Antibody substitutions at the surface of a bacterial DUF2442 protein

The target is a bacterial DUF2442 domain-containing protein, possibly just one domain of it.

Target sequence: MFLHITAARYIDNYKVEVQFNNGRKGIADLAEVIKGPIFETLTDKNYFLLLKIDPDLETITWPNGIDIAPEYVYFQAFKNDPQLQDQFKTWGYVF

Starting antibody Fv: VH: QVQLVQSGAEVKKPGASVKVSCKASGYTITGSAMHWVRQAPGQGLEWMGYIYPAYGIAKYNEKFRGKATMTSDTSASTAYMELSSLRSDDTAVYYCARSTYHHLALDYWGQGTTVTVSS VL: DIVMTQSPSTLSASVGDRVTITCKASQDVYHLLAWYQQKPGKAPKLLISDANKLESGVPSRFSGSGSGTEFTLTISSLQPDDFATYFCQQYAFLPFTFGQGTKLEIK

Here is the predicted structure of the unmutated complex.
């Protein structure tokens, strides 16, 4: 089953509460990637909070069309779950 | 060095279609977005949409939905824009232009492709 | 759609002049604005991104400022190579939109 984000809600700073199509719900802290060079246009928190679910991609998008991979958001929401570490290694997020 | 080279000028009759190509070199096209911008004779610039070649998903200015179709071939490092049911008011120069994820300004532009629609 | 309105539409100036072109957005576009230069028969060239970031290879006499709904492009000492048409563009909201352009002419 391909991972999709079904709901997202801005919390604070760069944190988003997300629900996935596998039924899991969690809080993803996106600060590390948002403050990096790839997502620099999203560092203004007043712009960041404009996020929504793209109906075609079923992931988080911003009004300029930037999106973020559901797998990366899942990693950030559940990065400390010991049962998911092999999956995160397969996705290339951990060594 | 990043370079975008577009296909040559086209002269078409009303009702025909045209497919403009944009070949990228000096970077990997799956790492960025490719935009299409038109400029009618003596007019300003009009954003038509962009495509992310990595996903094959396009975002259109609604004015051009149904008129323009944006695709890509990542193995050929080439983006395409097809215009259908051409009319005389489709006469314009069509540019491809690149942006990156973190910076949606258009940092590299193709040379433009003139499409002329006349009976 | 967000309307980008440039002023003036045409500007006559002499070499050595300081010139300012303004761009107004119909709603808040944050810092997500670019400036382009276009010469006849040529593709546009990016000068400024994110309202005030000078692109590599662009002369330092060009600068940008502003945020939200009002932005300016300034050329501190006009050179012969600077006579062209200038466009602003917002990329905060789809569809991205350009201003109508400002033609900078020799006085």
């Amino acid at each position: 089953m391909f991972l999709h984000i079904t709901a997202a809600r801005y919390i604070d700073n760069y944190k988003v509460e997300v629900q996935f199509n596998n039924g899991r719900k969690g809080i993803a802290d996106l600060a590390e990637v948002i403050k990096g060079p790839i997502f620099e246009t999203l560092t203004d928190k007043n712009y960041f909070l404009l996020l929504k679910i793209d109906p075609d991609l079923e992931t988080i998008t911003w009004p300029n069309g930037i999106d973020i991979a559901p797998e990366y958001v899942y990693f950030q929401a559940f990065k400390n779950d010991p049962q998911l570490q092999d999956q995160f290694k397969t996705w290339g997020y951990v060594f | 060095q990043v370079q975008l080279v577009q296909s040559g000028a086209e002269v078409k009759k009303p009702g025909a279609s045209v497919k403009v190509s944009c070949k990228a070199s000096g970077y990997t096209i799956t790492g960025s977005a490719m935009h299409w911008v038109r400029q009618a004779p003596g007019q300003g610039l009009e954003w038509m949409g962009y495509i992310y070649p990595a996903y094959g998903i396009a975002k259109y200015n609604e004015k051009f939905r149904g008129k323009a179709t944006m695709t890509s071939d990542t193995s050929a490092s080439t983006a395409y824009m097809e215009l259908s049911s051409l009319r005389s008011d489709d006469t314009a120069v069509y540019y491809c232009a690149r942006s990156t994820y973190h910076h949606l300004a258009l940092d590299y532009w193709g040379q433009g492709t003139t499409v002329t629609v006349s009976s | 759609d967000i309307v980008m309105t440039q002023s003036p539409s045409t500007l006559s100036a002499s070499v050595g002049d300081r010139v300012t072109i303004t761009c107004k957005a119909s709603q808040d576009v944050y810092h997500l604005l670019a400036w382009y230069q276009q010469k006849p028969g040529k593709a546009p060239k990016l000068l400024i991104s994110d309202a005030n970031k000078l692109e590599s290879g662009v002369p330092s006499r060009f600068s940008g400022s502003g945020s939200g709904t009002e932005f300016t492009l300034t050329i501190s000492s006009l050179q012969p190579d600077d006579f062209a048409t200038y466009f602003c563009q917002q990329y905060a909201f789809l569809p991205f939109t350009f201003g109508q352009g400002t033609k900078l002419e020799i006085k």

The site combines helix and loop residues from Ile38 to Leu50, a stretch around the strand residue Asp54, and a loop beginning at Pro63. It offers hydrophobic side chains, acidic groups and backbone available for hydrogen bonding.

Antibody residues are marked heavy or light and numbered sequentially along each chain. Each round modifies the parent, meaning the best design so far. Every structure and every effect on binding described here comes from computation, with no experiment behind it.

Round 1. What follows from changing light phenylalanine 96 to asparagine?

Prediction: The modelled interaction gets weaker. In the parent, light Phe96 rests against target Asn64, while the variant cannot be placed reliably. A small polar side chain probably fails to replace the ring's packing surface.

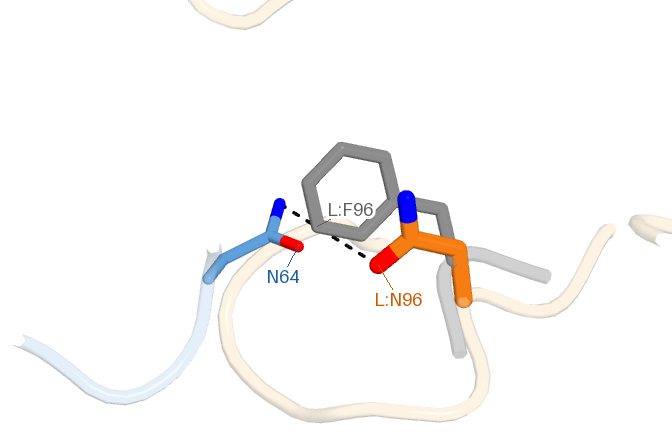
Light phenylalanine 96 to asparagine beside target Asn64, with the old side chain gray, the new one orange and target residues blue. Only one of the repeated predictions is pictured each time, with dashes for its possible hydrogen bonds; a bond that most other predictions lack is treated as absent in the text.

Round 2. What happens when heavy histidine 103 to asparagine accompanies light alanine 92 to tyrosine?

Prediction: Computed binding goes down sharply. Heavy His103 only grazes target Thr41, whereas the backbone of light Ala92 hydrogen-bonds to target Tyr47 and the backbone of target Asn64. Tyrosine may crowd this close approach, but the variant has no dependable structure, and the substitutions' effects cannot be separated.

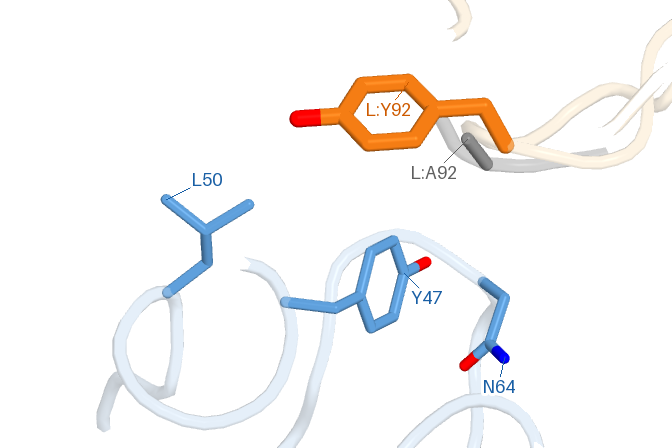
Light alanine 92 to tyrosine, with target Tyr47, Leu50 and Asn64.

Round 3. How does heavy leucine 104 to serine fare?

Prediction: It is predicted to diminish binding. The leucine lies against target Asn64 and Ile66. The variant's position is uncertain, but serine is plausibly too short and polar to cover that patch.

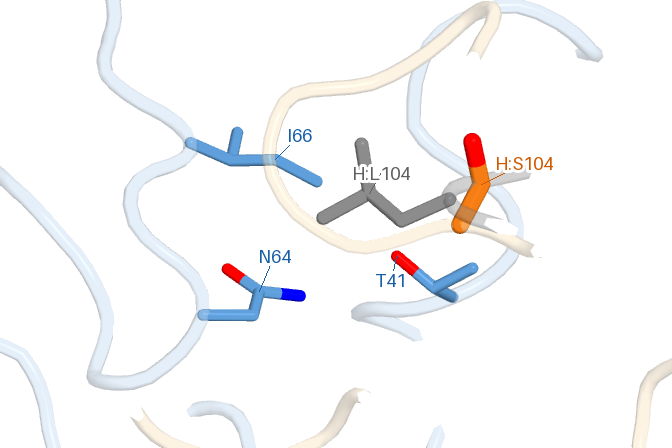
Heavy leucine 104 to serine, laid onto the parent's pose, with target Thr41, Asn64 and Ile66.

Round 4. What is the effect of heavy histidine 102 to glycine?

Prediction: Computed binding goes up, and this variant becomes the parent. Histidine packs against target Ile38 and Phe39. Glycine instead uses its backbone to hydrogen-bond with target Ile38 and Thr41, and neighboring heavy Tyr101 gains contact with target Ile38. Removing the side chain seems to let this loop, CDR-H3, settle against the target's main chain.

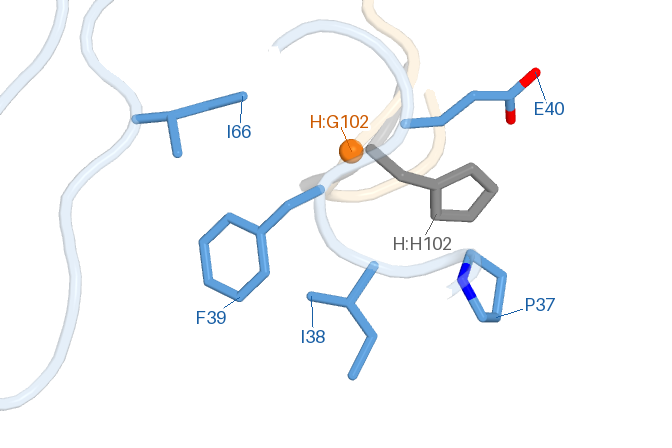
Heavy histidine 102 to glycine, with target Pro37 through Glu40 and Ile66.

Round 5. What does light tyrosine 30 to proline do?

Prediction: The modelled interaction gets much weaker. Tyrosine spreads across the target's helical residues Asn46, Tyr47 and Leu50, while proline merely brushes target Asp44 and Tyr47. Lost packing is the likely cause, though proline may also distort the loop.

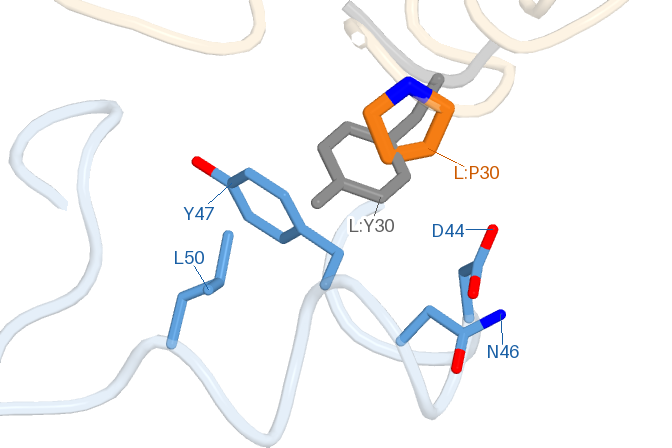
Light tyrosine 30 to proline, with target Asp44, Asn46, Tyr47 and Leu50.

Round 6. How do heavy isoleucine 57 to valine and light phenylalanine 96 to tryptophan fare together?

Prediction: The pair is computed to be strongly unfavorable. Heavy Ile57 hardly reaches target Leu57, light Phe96 sits on target Asn64, and no trustworthy arrangement emerges for the variant. Tryptophan may be too large for that spot, although the valine could share responsibility.

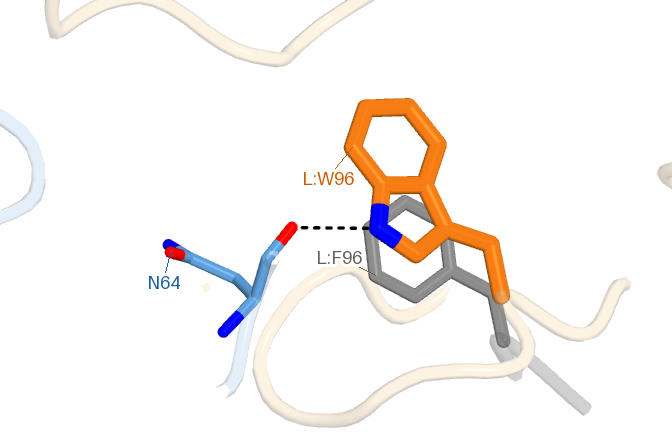
Light phenylalanine 96 to tryptophan, with target Asn64.

Round 7. What comes of light alanine 92 to methionine?

Prediction: Predicted binding is far weaker. The variant lacks a reliable placement, so the fate of the backbone bonds to target Tyr47 and Asn64 is unknown. Since this substitution stands alone, it suggests that even a flexible side chain can be too large here.

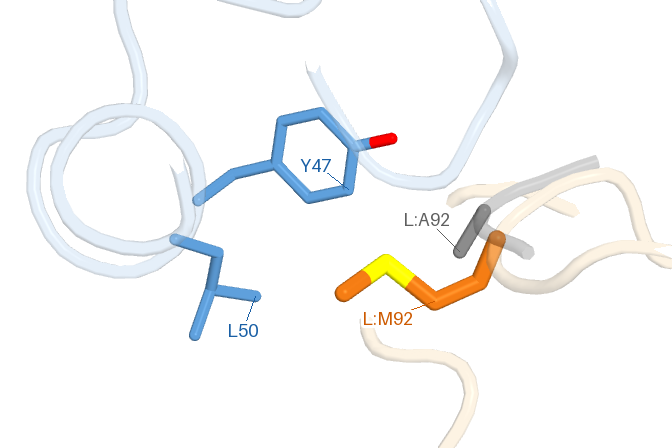
Light alanine 92 to methionine, with target Tyr47 and Leu50.

Round 8. How does the design respond to heavy glycine 102 to leucine?

Prediction: Computed binding goes down steeply. Leucine packs against target Ile38, but glycine's hydrogen bonds to target Ile38 and Thr41 disappear. As with histidine, side-chain packing appears to be a poor exchange for a close backbone approach.

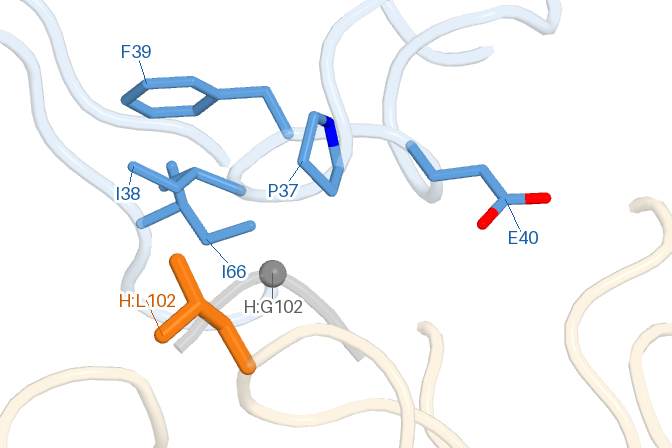
Heavy glycine 102 to leucine, with target Pro37 through Glu40 and Ile66.

Round 9. What results from light alanine 92 to lysine?

Prediction: This is predicted to diminish binding greatly. The parent's backbone bonds to target Tyr47 and Asn64 cannot be assessed in the variant, whose docking is uncertain. Charged lysine and nonpolar methionine fare alike, which points to size as the problem.

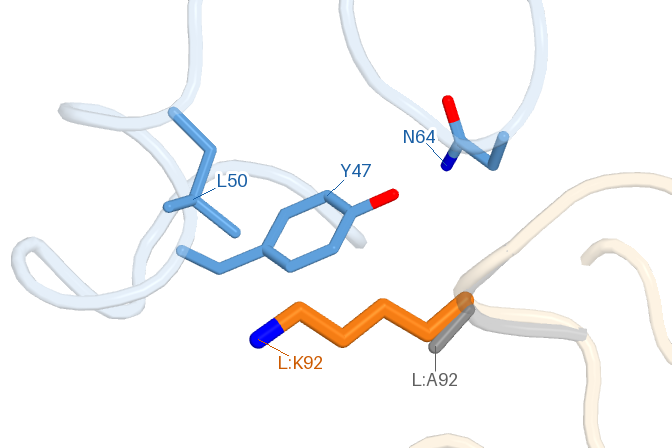
Light alanine 92 to lysine, laid onto the parent's pose, with target Tyr47, Leu50 and Asn64.

Round 10. What if heavy tyrosine 50 to leucine is paired with light alanine 92 to tyrosine?

Prediction: The modelled interaction gets far weaker. In this parent, heavy Tyr50 hydrogen-bonds to the backbone of target Asn64, which a leucine side chain cannot do. Bulk at light 92 may also disturb the bonds to target Tyr47 and Asn64. No convincing complex emerges, and neither substitution can be singled out.

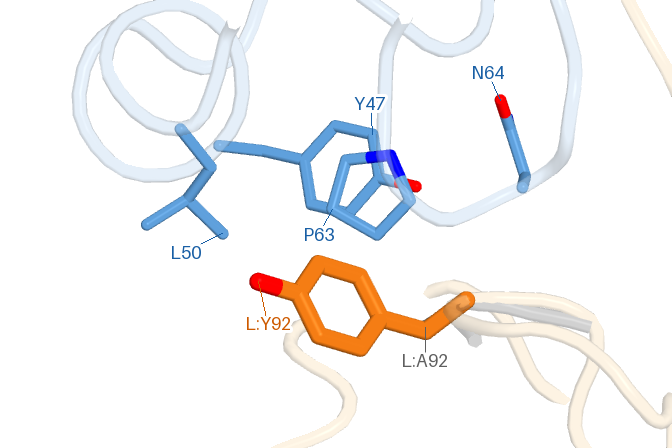
Light alanine 92 to tyrosine, laid onto the parent's pose, with target Tyr47, Leu50, Pro63 and Asn64.

Round 11. What follows from heavy tyrosine 52 to valine with light leucine 32 to methionine?

Prediction: Predicted binding is stronger, and both substitutions pass into the parent. Heavy Tyr52 only skims target Ile66, and valine makes no lasting contact. Light Met32 lies against target Thr41 and Tyr47, as leucine does, while heavy Tyr101 gains packing against target Ile66. The fit may be subtly improved, but the contacts do not reveal which substitution is responsible.

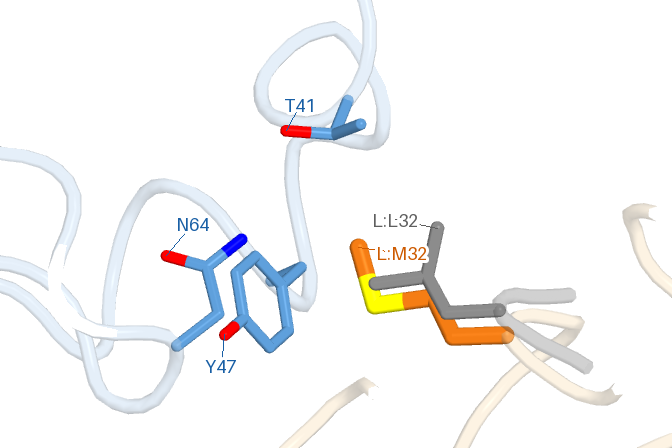
Light leucine 32 to methionine, with target Thr41, Tyr47 and Asn64.

Round 12. What is the effect of heavy valine 52 to arginine with light leucine 94 to isoleucine?

Prediction: The pair is predicted to boost binding and is carried forward. Where valine has no steady partner, heavy Arg52 forms a salt bridge with target Asp67. Light Ile94 keeps the backbone bond to target Pro63 and the packing against target Asn64, but loses contact with target Gly65. Heavy Tyr50 gains a hydrogen bond to that glycine's backbone, and heavy Ile57 settles against target Leu57. The new charge pairing is a plausible explanation, though it is not tested alone.

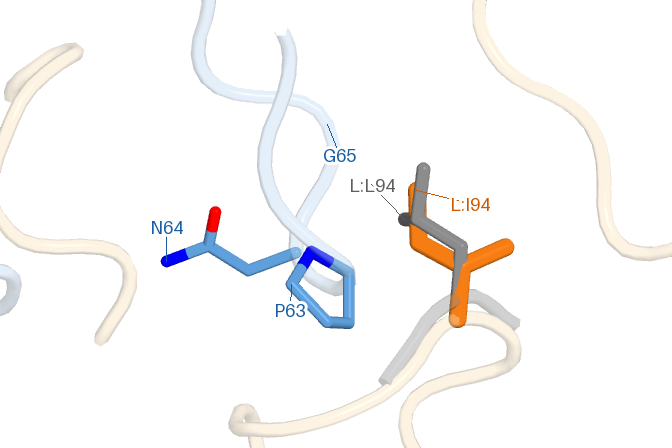
Light leucine 94 to isoleucine, with target Pro63, Asn64 and Gly65.

Round 13. How does heavy tyrosine 50 to glutamate fare?

Prediction: It is computed to be unfavorable. Tyrosine hydrogen-bonds to the backbone of target Asn64 and Gly65, whereas glutamate scarcely meets target Asn64. Its shorter reach and lack of a hydroxyl donor probably account for the difference.

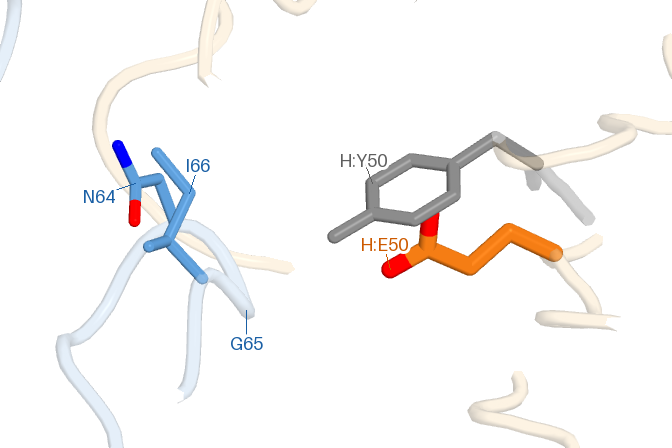
Heavy tyrosine 50 to glutamate, with target Asn64, Gly65 and Ile66.

Round 14. What happens with heavy lysine 59 to asparagine and light methionine 32 to tryptophan?

Prediction: Computed binding goes down. Heavy 59 trades a salt bridge with target Asp54 for a faint touch on target Gly65, while light Trp32 still packs against target Thr41 and Tyr47. Heavy Gly102 gains a main-chain bond to target Thr41, but heavy Tyr50 loses its bond to target Gly65 and heavy Ile57 its packing against target Leu57. The missing salt bridge may matter, as may tryptophan's bulk.

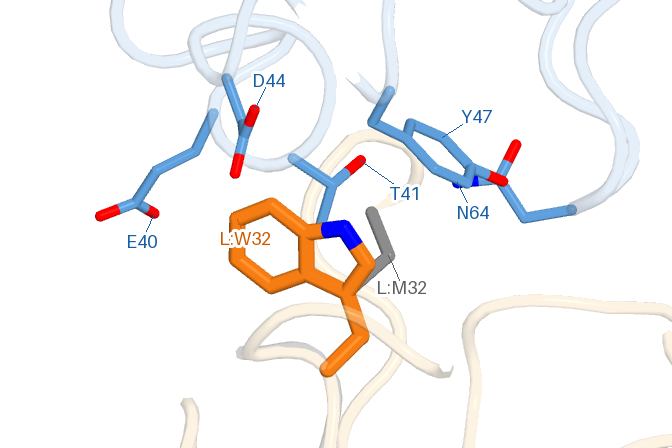
Light methionine 32 to tryptophan, with target Glu40, Thr41, Asp44, Tyr47 and Asn64.

Round 15. What comes of heavy leucine 104 to phenylalanine with light phenylalanine 93 to isoleucine?

Prediction: Predicted binding is essentially unchanged, so the parent stays. Heavy Phe104 covers target Asn64 and Ile66 as leucine does. Light Ile93 retains contact with target Pro63 but loses target Leu50. The salt bridges from heavy Arg52 to target Asp67 and from light Lys53 to target Glu40 also vanish. The contacts do not explain why these losses carry no apparent cost.

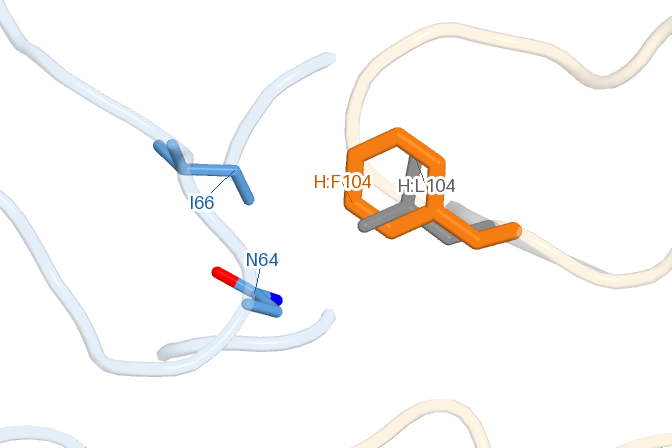
Heavy leucine 104 to phenylalanine, with target Asn64 and Ile66.

The best design of the series comes from round 12 and differs from the start at heavy Arg52, heavy Gly102, light Met32 and light Ile94. Its predicted binding is much stronger than the start's, with moderate confidence in the modelled interface.

Final sequence: VH: QVQLVQSGAEVKKPGASVKVSCKASGYTITGSAMHWVRQAPGQGLEWMGYIRPAYGIAKYNEKFRGKATMTSDTSASTAYMELSSLRSDDTAVYYCARSTYGHLALDYWGQGTTVTVSS VL: DIVMTQSPSTLSASVGDRVTITCKASQDVYHMLAWYQQKPGKAPKLLISDANKLESGVPSRFSGSGSGTEFTLTISSLQPDDFATYFCQQYAFIPFTFGQGTKLEIK

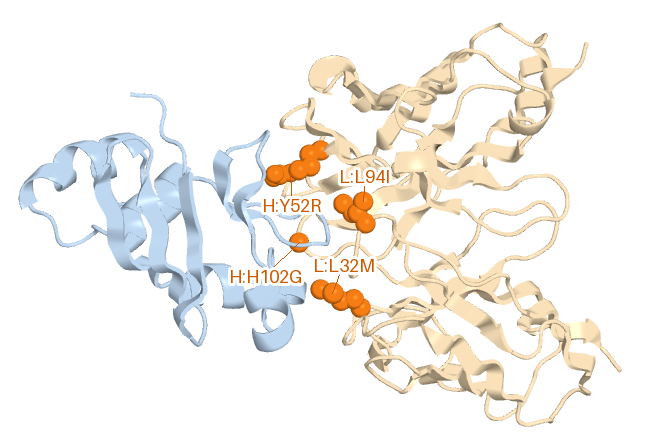
The whole final complex, with the target pale blue, the antibody pale orange and side chains that differ from the start as orange spheres.

Against this target, the predictions favor small residues where the antibody's backbone makes the hydrogen bonds: glycine at heavy 102 beside target Thr41, and alanine at light 92 beside target Tyr47 and Asn64. Around them, they favor broad packing surfaces, with tyrosine at light 30 on the target helix, phenylalanine at light 96 on target Asn64, and a sizeable hydrophobic residue at heavy 104 on target Asn64 and Ile66. Tyrosine at heavy 50 suits the backbone of the same target loop.

Support is less direct for light Met32, Phe93 and Ile94, and for heavy Arg52 and Lys59 opposite target Asp67 and Asp54, because these positions change only in pairs. Round 15 also cautions against treating every salt bridge as essential. The clearest things to avoid, by these predictions, are bulk at light 92 or heavy 102, proline at light 30, glutamate at heavy 50, and small polar replacements at light 96 or heavy 104.